Q: What is the target, and where does the binder sit?

A: It is a putative zinc- or iron-chelating protein from a viral metagenome, possibly just one domain of it. The binder, a 75-residue minibinder, lays its second and third helices against a site made of strands, short helical stretches and loops. Every structure and outcome here is a computational prediction, with no measurement behind it.

Q: The target sequence is MKRTGKCKKCGNCCRQLKFFFPEGLLKNREFVEFYEARGCEVKKSERMEGHIMVMIPFPCPHLKGDLCGIQNRKPRACRNAPKNPWDHEGLDCGFKWKGEDA

The starting binder, our first baseline, is SRRRMKEYIAVVKAEARRNGSEVARSLIKLLNRVARAEEDDDIMSLLQIVKQYTFYFRGTPVARPLRALIDFIQQ

In silico complex, binder last:
Amino acid sequence: MKRTGKCKKCGNCCRQLKFFFPEGLLKNREFVEFYEARGCEVKKSERMEGHIMVMIPFPCPHLKGDLCGIQNRKPRACRNAPKNPWDHEGLDCGFKWKGEDA
Amino acid sequence: SRRRMKEYIAVVKAEARRNGSEVARSLIKLLNRVARAEEDDDIMSLLQIVKQYTFYFRGTPVARPLRALIDFIQQ
Repeated sequence: MKRTGKCKKCGNCCRQLKFFFPEGLLKNREFVEFYEARGCEVKKSERMEGHIMVMIPFPCPHLKGDLCGIQNRKPRACRNAPKNPWDHEGLDCGFKWKGEDA
Repeated sequence: SRRRMKEYIAVVKAEARRNGSEVARSLIKLLNRVARAEEDDDIMSLLQIVKQYTFYFRGTPVARPLRALIDFIQQ
């Protein structure tokens, strides 16, 4: 997939962390209940085949309004985000993903 | 070294197929993505997910080849 679009300064990526687990864990009630009780979204990933996405609400300490307060000193992972199709999965984001030919 | 990584991946996938569990099928899908990765940074970001599978396969025939793959990627 190829990244298209541009940042629309929504701040959404700075309000969460994502983790990926084998998809069979959707059937593990204790696993799902643990994360959902803490306000996490737990669902099958559309972008990481064979896995579930756990999205954890987590406002970055550097987030000021909808913008990063350390724009000139962002970690490389933040500067390059979203590098992979699953990095911003489930977010309303100005960056979009097309198949390798689009 | 990319060719060698794919050789390590093939060994892990063979053991995962023999295992046959749902977790093993998820590992195979992940390793297919690692094999297609174009840049070292992409491989390294996937490696963190790959390392989780050492927990799931502890004490199985998948464990040794999986550890070997991880060690190869990290050197």

What does the swap E39->Q do? Binder E39, in a loop, forms a salt bridge with target K83.

A: Computed binding holds level, so the baseline stays. Q39 finds no lasting partner, and binder I49 loses its packing against target F20. The salt bridge seems dispensable.

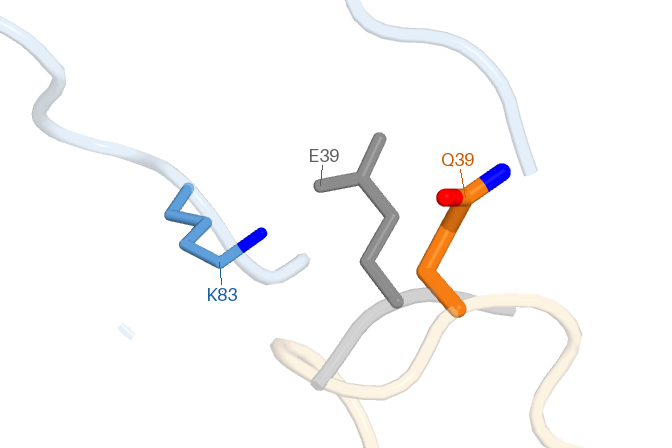
E39->Q beside target K83, with the old side chain gray, the new one orange and target residues blue. The close-ups each come from a single predicted structure, whose polar contacts are dashed; the discussion ignores those that don't recur across predictions.

Q: Binder Y53, in helix 3, rests on target P22 and hydrogen bonds to target H51. What about Y53->F?

A: It is predicted to be damaging and is dropped. The complex can no longer be modelled reliably. Phenylalanine keeps the ring but lacks the hydroxyl, which suggests that the bond to H51 matters.

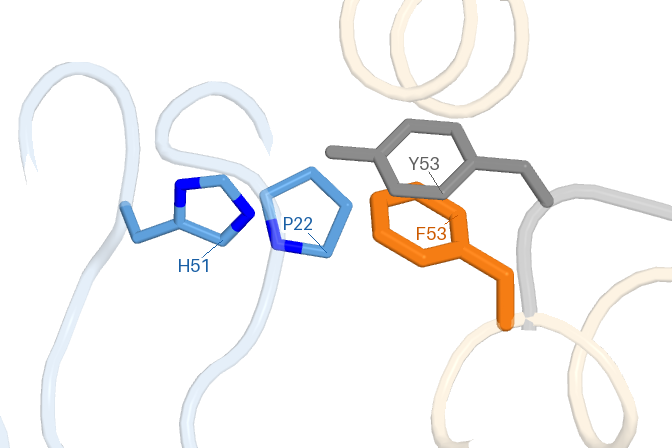
Y53->F with target P22 and H51.

Q: Binder K29, in helix 2, lies against target E49, and binder Y56, in helix 3, against target P22. How does K29->L/Y56->S fare?

A: Computed binding goes down, and the pair is discarded. The binder's placement becomes uncertain. Leucine removes a positive charge beside an acid, and serine removes a ring from the proline; either could be responsible.

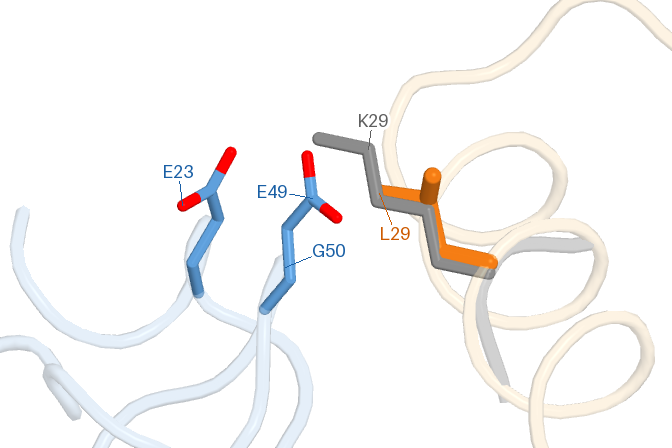
K29->L with target E23, E49 and G50.

Q: And Y53->T, replacing the tyrosine that meets target P22 and H51?

A: The model scores it below the baseline, which stands. No dependable arrangement emerges. Threonine has a hydroxyl, but is probably too short to reach H51 or cover P22.

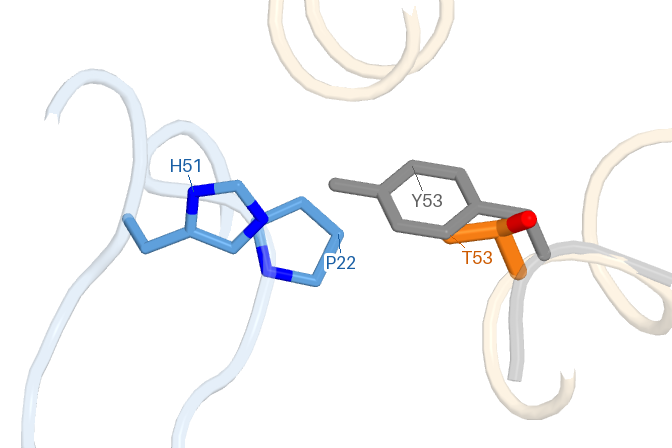
Y53->T laid onto the earlier design's pose, with target P22 and H51.

Q: Binder D41, in helix 3, only grazes target R76 and K83. What happens with D41->E?

A: The swap is predicted to be tolerated, without displacing the baseline. The longer E41 leans on K83 and forms a salt bridge with it. That may add little because binder E39 and D42 already pair with this lysine.

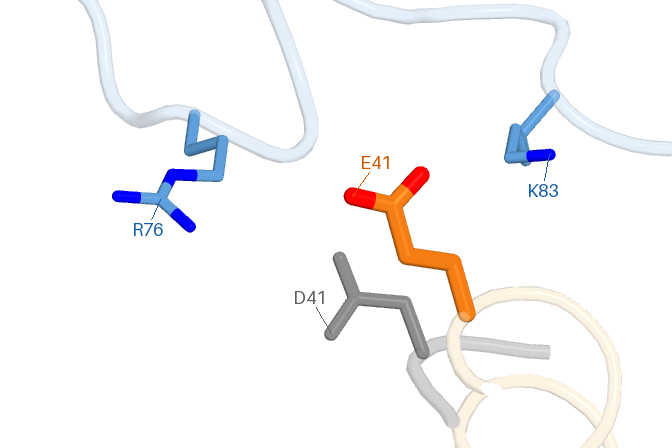
D41->E with target R76 and K83.

Q: What if E39->M replaces the acid that pairs with target K83?

A: Computed binding is about the same, and E39 stays. M39 makes no persistent contact, while binder R33 picks up packing against target M48. Again, the charge at 39 looks optional.

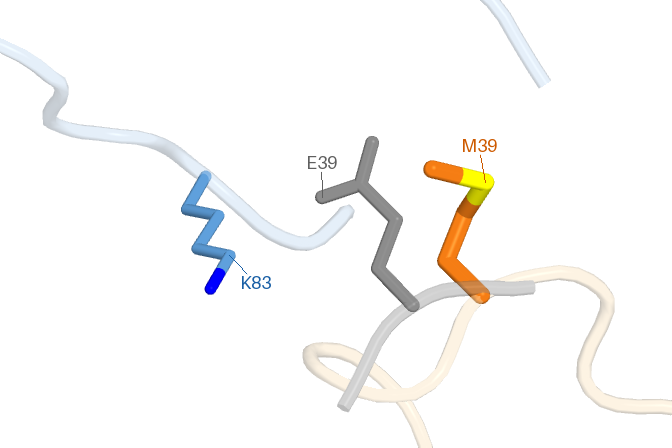
E39->M with target K83.

Q: How about Y53->M, at the contact with target P22 and H51?

A: Down goes computed binding, so tyrosine stays. The model cannot settle on a binding mode. Methionine offers greasy bulk without a ring or hydroxyl. Taken with phenylalanine and threonine, this suggests the position needs a hydroxyl held out on a long, rigid side chain.

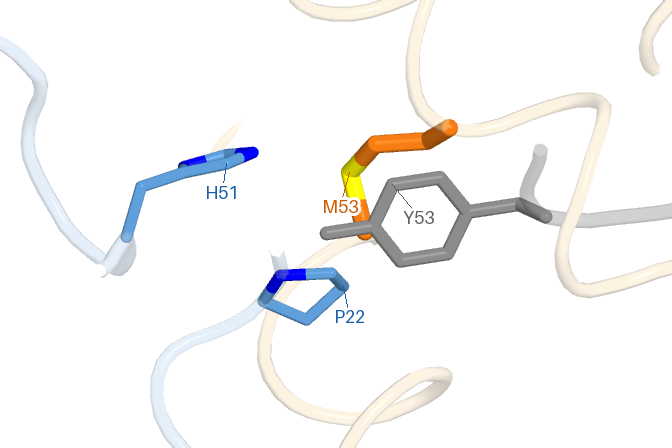
Y53->M with target P22 and H51.

Q: Binder R33, in helix 2, hydrogen bonds to the backbone of target R47 and lies on target W86. What does R33->E do?

A: It is predicted to be damaging and is set aside. The docking becomes doubtful. Glutamate cannot donate a hydrogen bond to a backbone carbonyl, and it likely covers the tryptophan poorly.

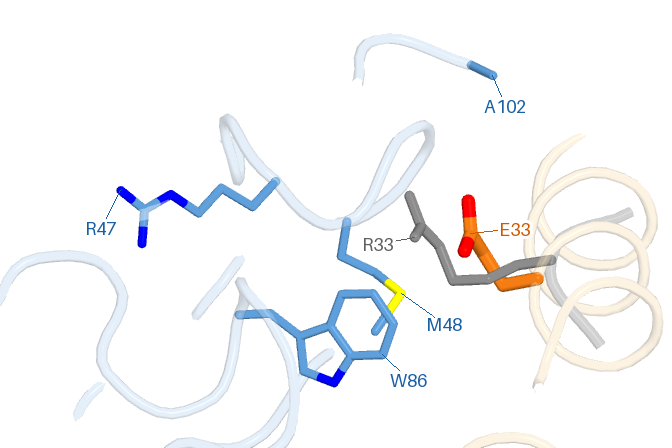
R33->E with target R47, M48, W86 and A102.

Q: And R33->Y, at the same contact with target R47 and W86?

A: Computed binding goes up, making this the new baseline. Y33 hydrogen bonds to the backbones of target R47 and E49 and nestles against target M48 and W86. Binder D41 also gains a salt bridge with target R76. Tyrosine plausibly suits a spot where hydrophobic side chains lie beside exposed backbone, since its ring serves the former and its hydroxyl the latter.

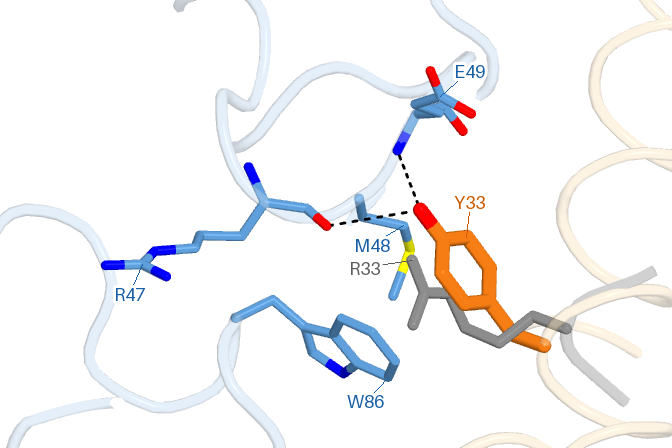
R33->Y with target R47, M48, E49 and W86.

Q: Binder S26, in helix 2, touches target P22 and hydrogen bonds to the backbone of target G50. What comes of S26->A?

A: In the predictions it scores below the baseline, so serine remains. No trustworthy complex results. Alanine is also small but has no hydroxyl, pointing to the lost backbone bond as the likely cost.

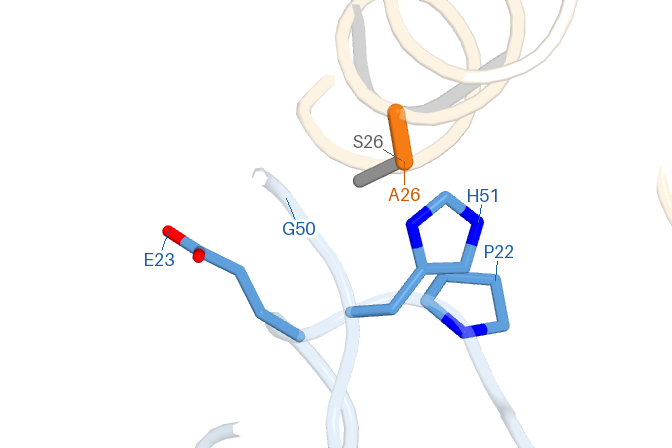
S26->A with target P22, E23, G50 and H51.

Q: Binder Y33 meets target R47, M48, E49 and W86, and binder D41 pairs with target R76. What about Y33->E/D41->N?

A: Together they are predicted to be damaging, and neither is kept. The binder's position is left unresolved. Glutamate at 33 was already unfavorable alone and could explain this, so the cost of neutralizing D41 is unknown.

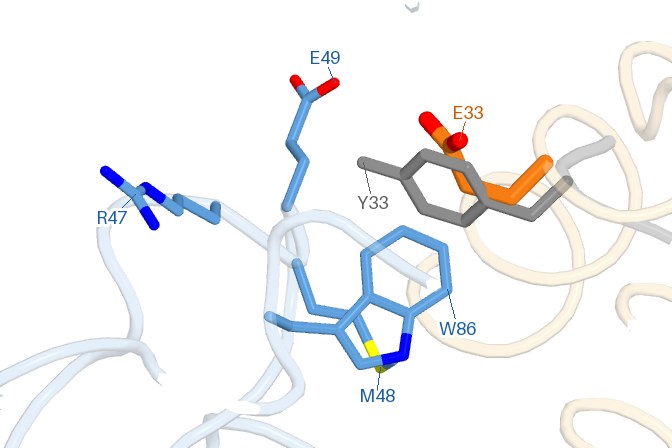
Y33->E with target R47, M48, E49 and W86.

Q: Binder I49, in helix 3, sits against target F20 and M48. What does I49->L change?

A: This swap is predicted to be advantageous and joins Y33 in the baseline. L49 keeps those contacts and reaches target H51 too. Leucine branches farther from the backbone than isoleucine, which probably fits this hydrophobic patch better, and it generally favors helices.

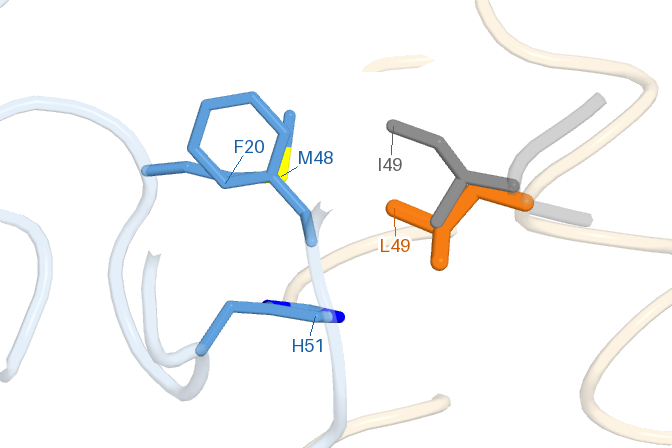
I49->L with target F20, M48 and H51.

Q: What about E39->D, shortening the acid that pairs with target K83?

A: Computed binding hardly moves, and the baseline is unchanged. D39 retains the salt bridge, so the loop apparently accommodates either length.

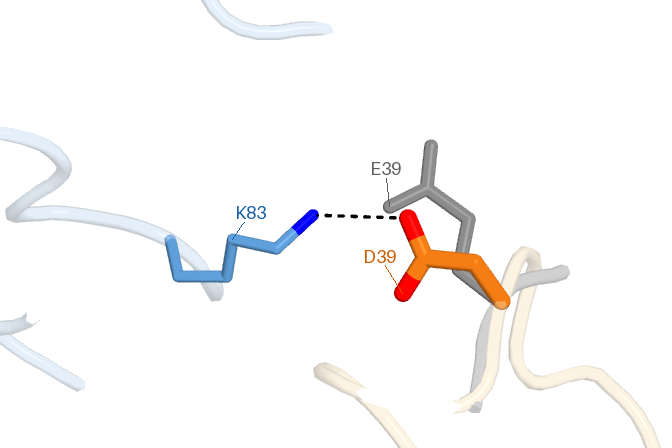
E39->D with target K83.

Q: Binder Q52, in helix 3, hydrogen bonds to the backbone of target F20 and touches target F21, while binder Y53 meets target P22 and H51. How does Q52->V/Y53->M do?

A: Computed binding goes down sharply, and the pair is rejected. No convincing fit is found. Valine cannot make glutamine's side-chain hydrogen bond, which may compound the loss of tyrosine. But Y53->M alone was unfavorable on an earlier baseline and Q52->V has no separate trial, so their shares are unclear.

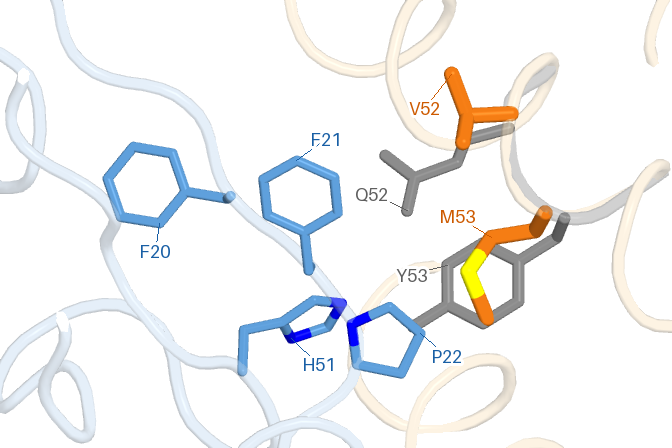
Q52->V/Y53->M laid onto the earlier design's pose, with target F20, F21, P22 and H51.

Q: And S26->L, where serine meets target P22 and the backbone of target G50?

A: The model scores it far below the baseline, which keeps serine. The binding mode is unclear. Like alanine, leucine loses the hydrogen bond, and its bulk probably also crowds a close approach between the chains.

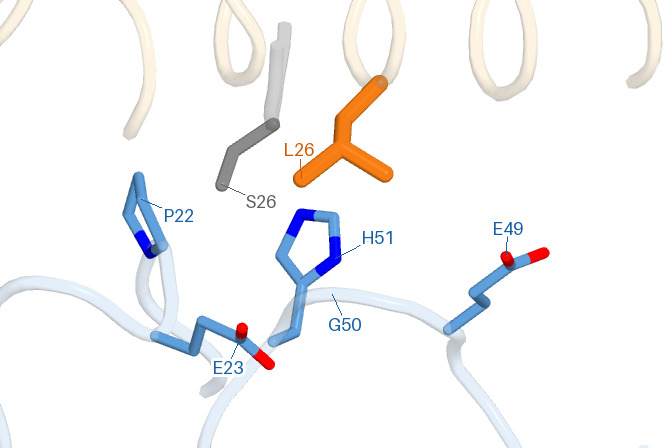
S26->L with target P22, E23, E49, G50 and H51.

Q: Binder E39 and binder D42, the latter in helix 3, each form a salt bridge with target K83. What does E39->D/D42->G do?

A: Computed binding goes up, and both swaps enter the baseline. D39 keeps its salt bridge, while G42 only brushes K83. Since E39->D alone made no difference on the same baseline, D42->G is the likely source, alone or together with D39. The contacts do not explain the gain; perhaps glycine relieves crowding among neighboring acids.

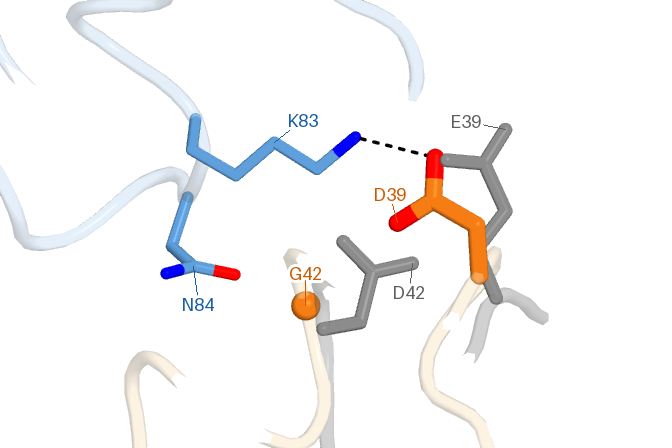
E39->D/D42->G with target K83 and N84.

Q: Binder L30, in helix 2, makes only glancing contact with target H51. What about L30->E?

A: It is predicted to be severely damaging, and leucine stays. The model gives no reliable placement. So light a contact hardly explains this, but glutamate might bury a charge near target M48, repel target E49 or disturb the binder's own packing.

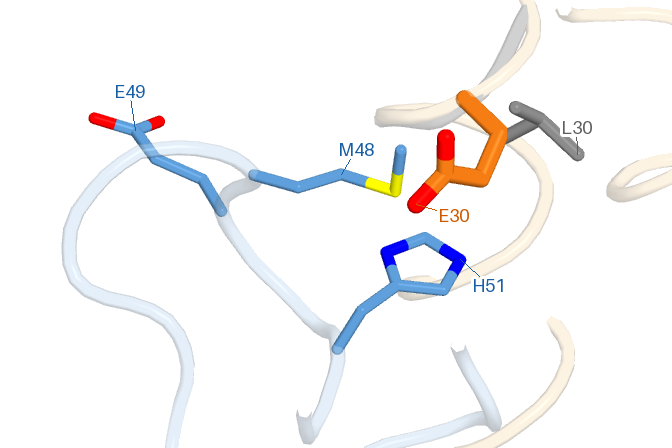
L30->E laid onto the earlier design's pose, with target M48, E49 and H51.

Q: Which design is best overall?

A: The one carrying R33->Y/E39->D/D42->G/I49->L. It scores far above the start in predicted binding, and its interface is modelled with confidence.

Its sequence is SRRRMKEYIAVVKAEARRNGSEVARSLIKLLNYVARAEDDDGIMSLLQLVKQYTFYFRGTPVARPLRALIDFIQQ

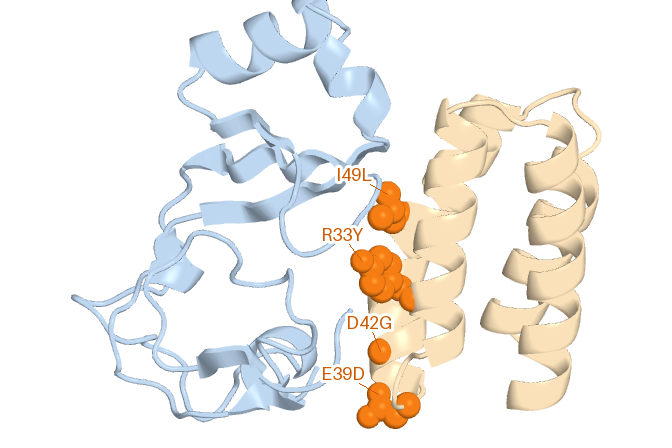
The final complex, with the target pale blue, the binder pale orange and side chains that differ from the start as orange spheres.

Q: What does this target want from a binder?

A: The predictions favor hydrophobic packing combined with well-placed hydroxyls. On binder helix 2, that means a small serine at 26 bonding to the target's G50 backbone, leucine at 30, and tyrosine at 33 covering target M48 and W86 while bonding to the nearby backbone. On helix 3, they favor leucine at 49 against target F20, M48 and H51, and tyrosine at 53 bridging target P22 and H51. Binder K29, Q52 and Y56 look worth keeping, though each was changed only as part of a pair.

The acids facing target K83 appear more negotiable: binder position 39 accepts varied side chains, 41 takes either acid, and glycine is favored at 42 alongside D39. The predictions argue against glutamate at binder positions 30 and 33, losing the hydroxyl or adding bulk at 26, and giving up either the ring or the hydroxyl at 53.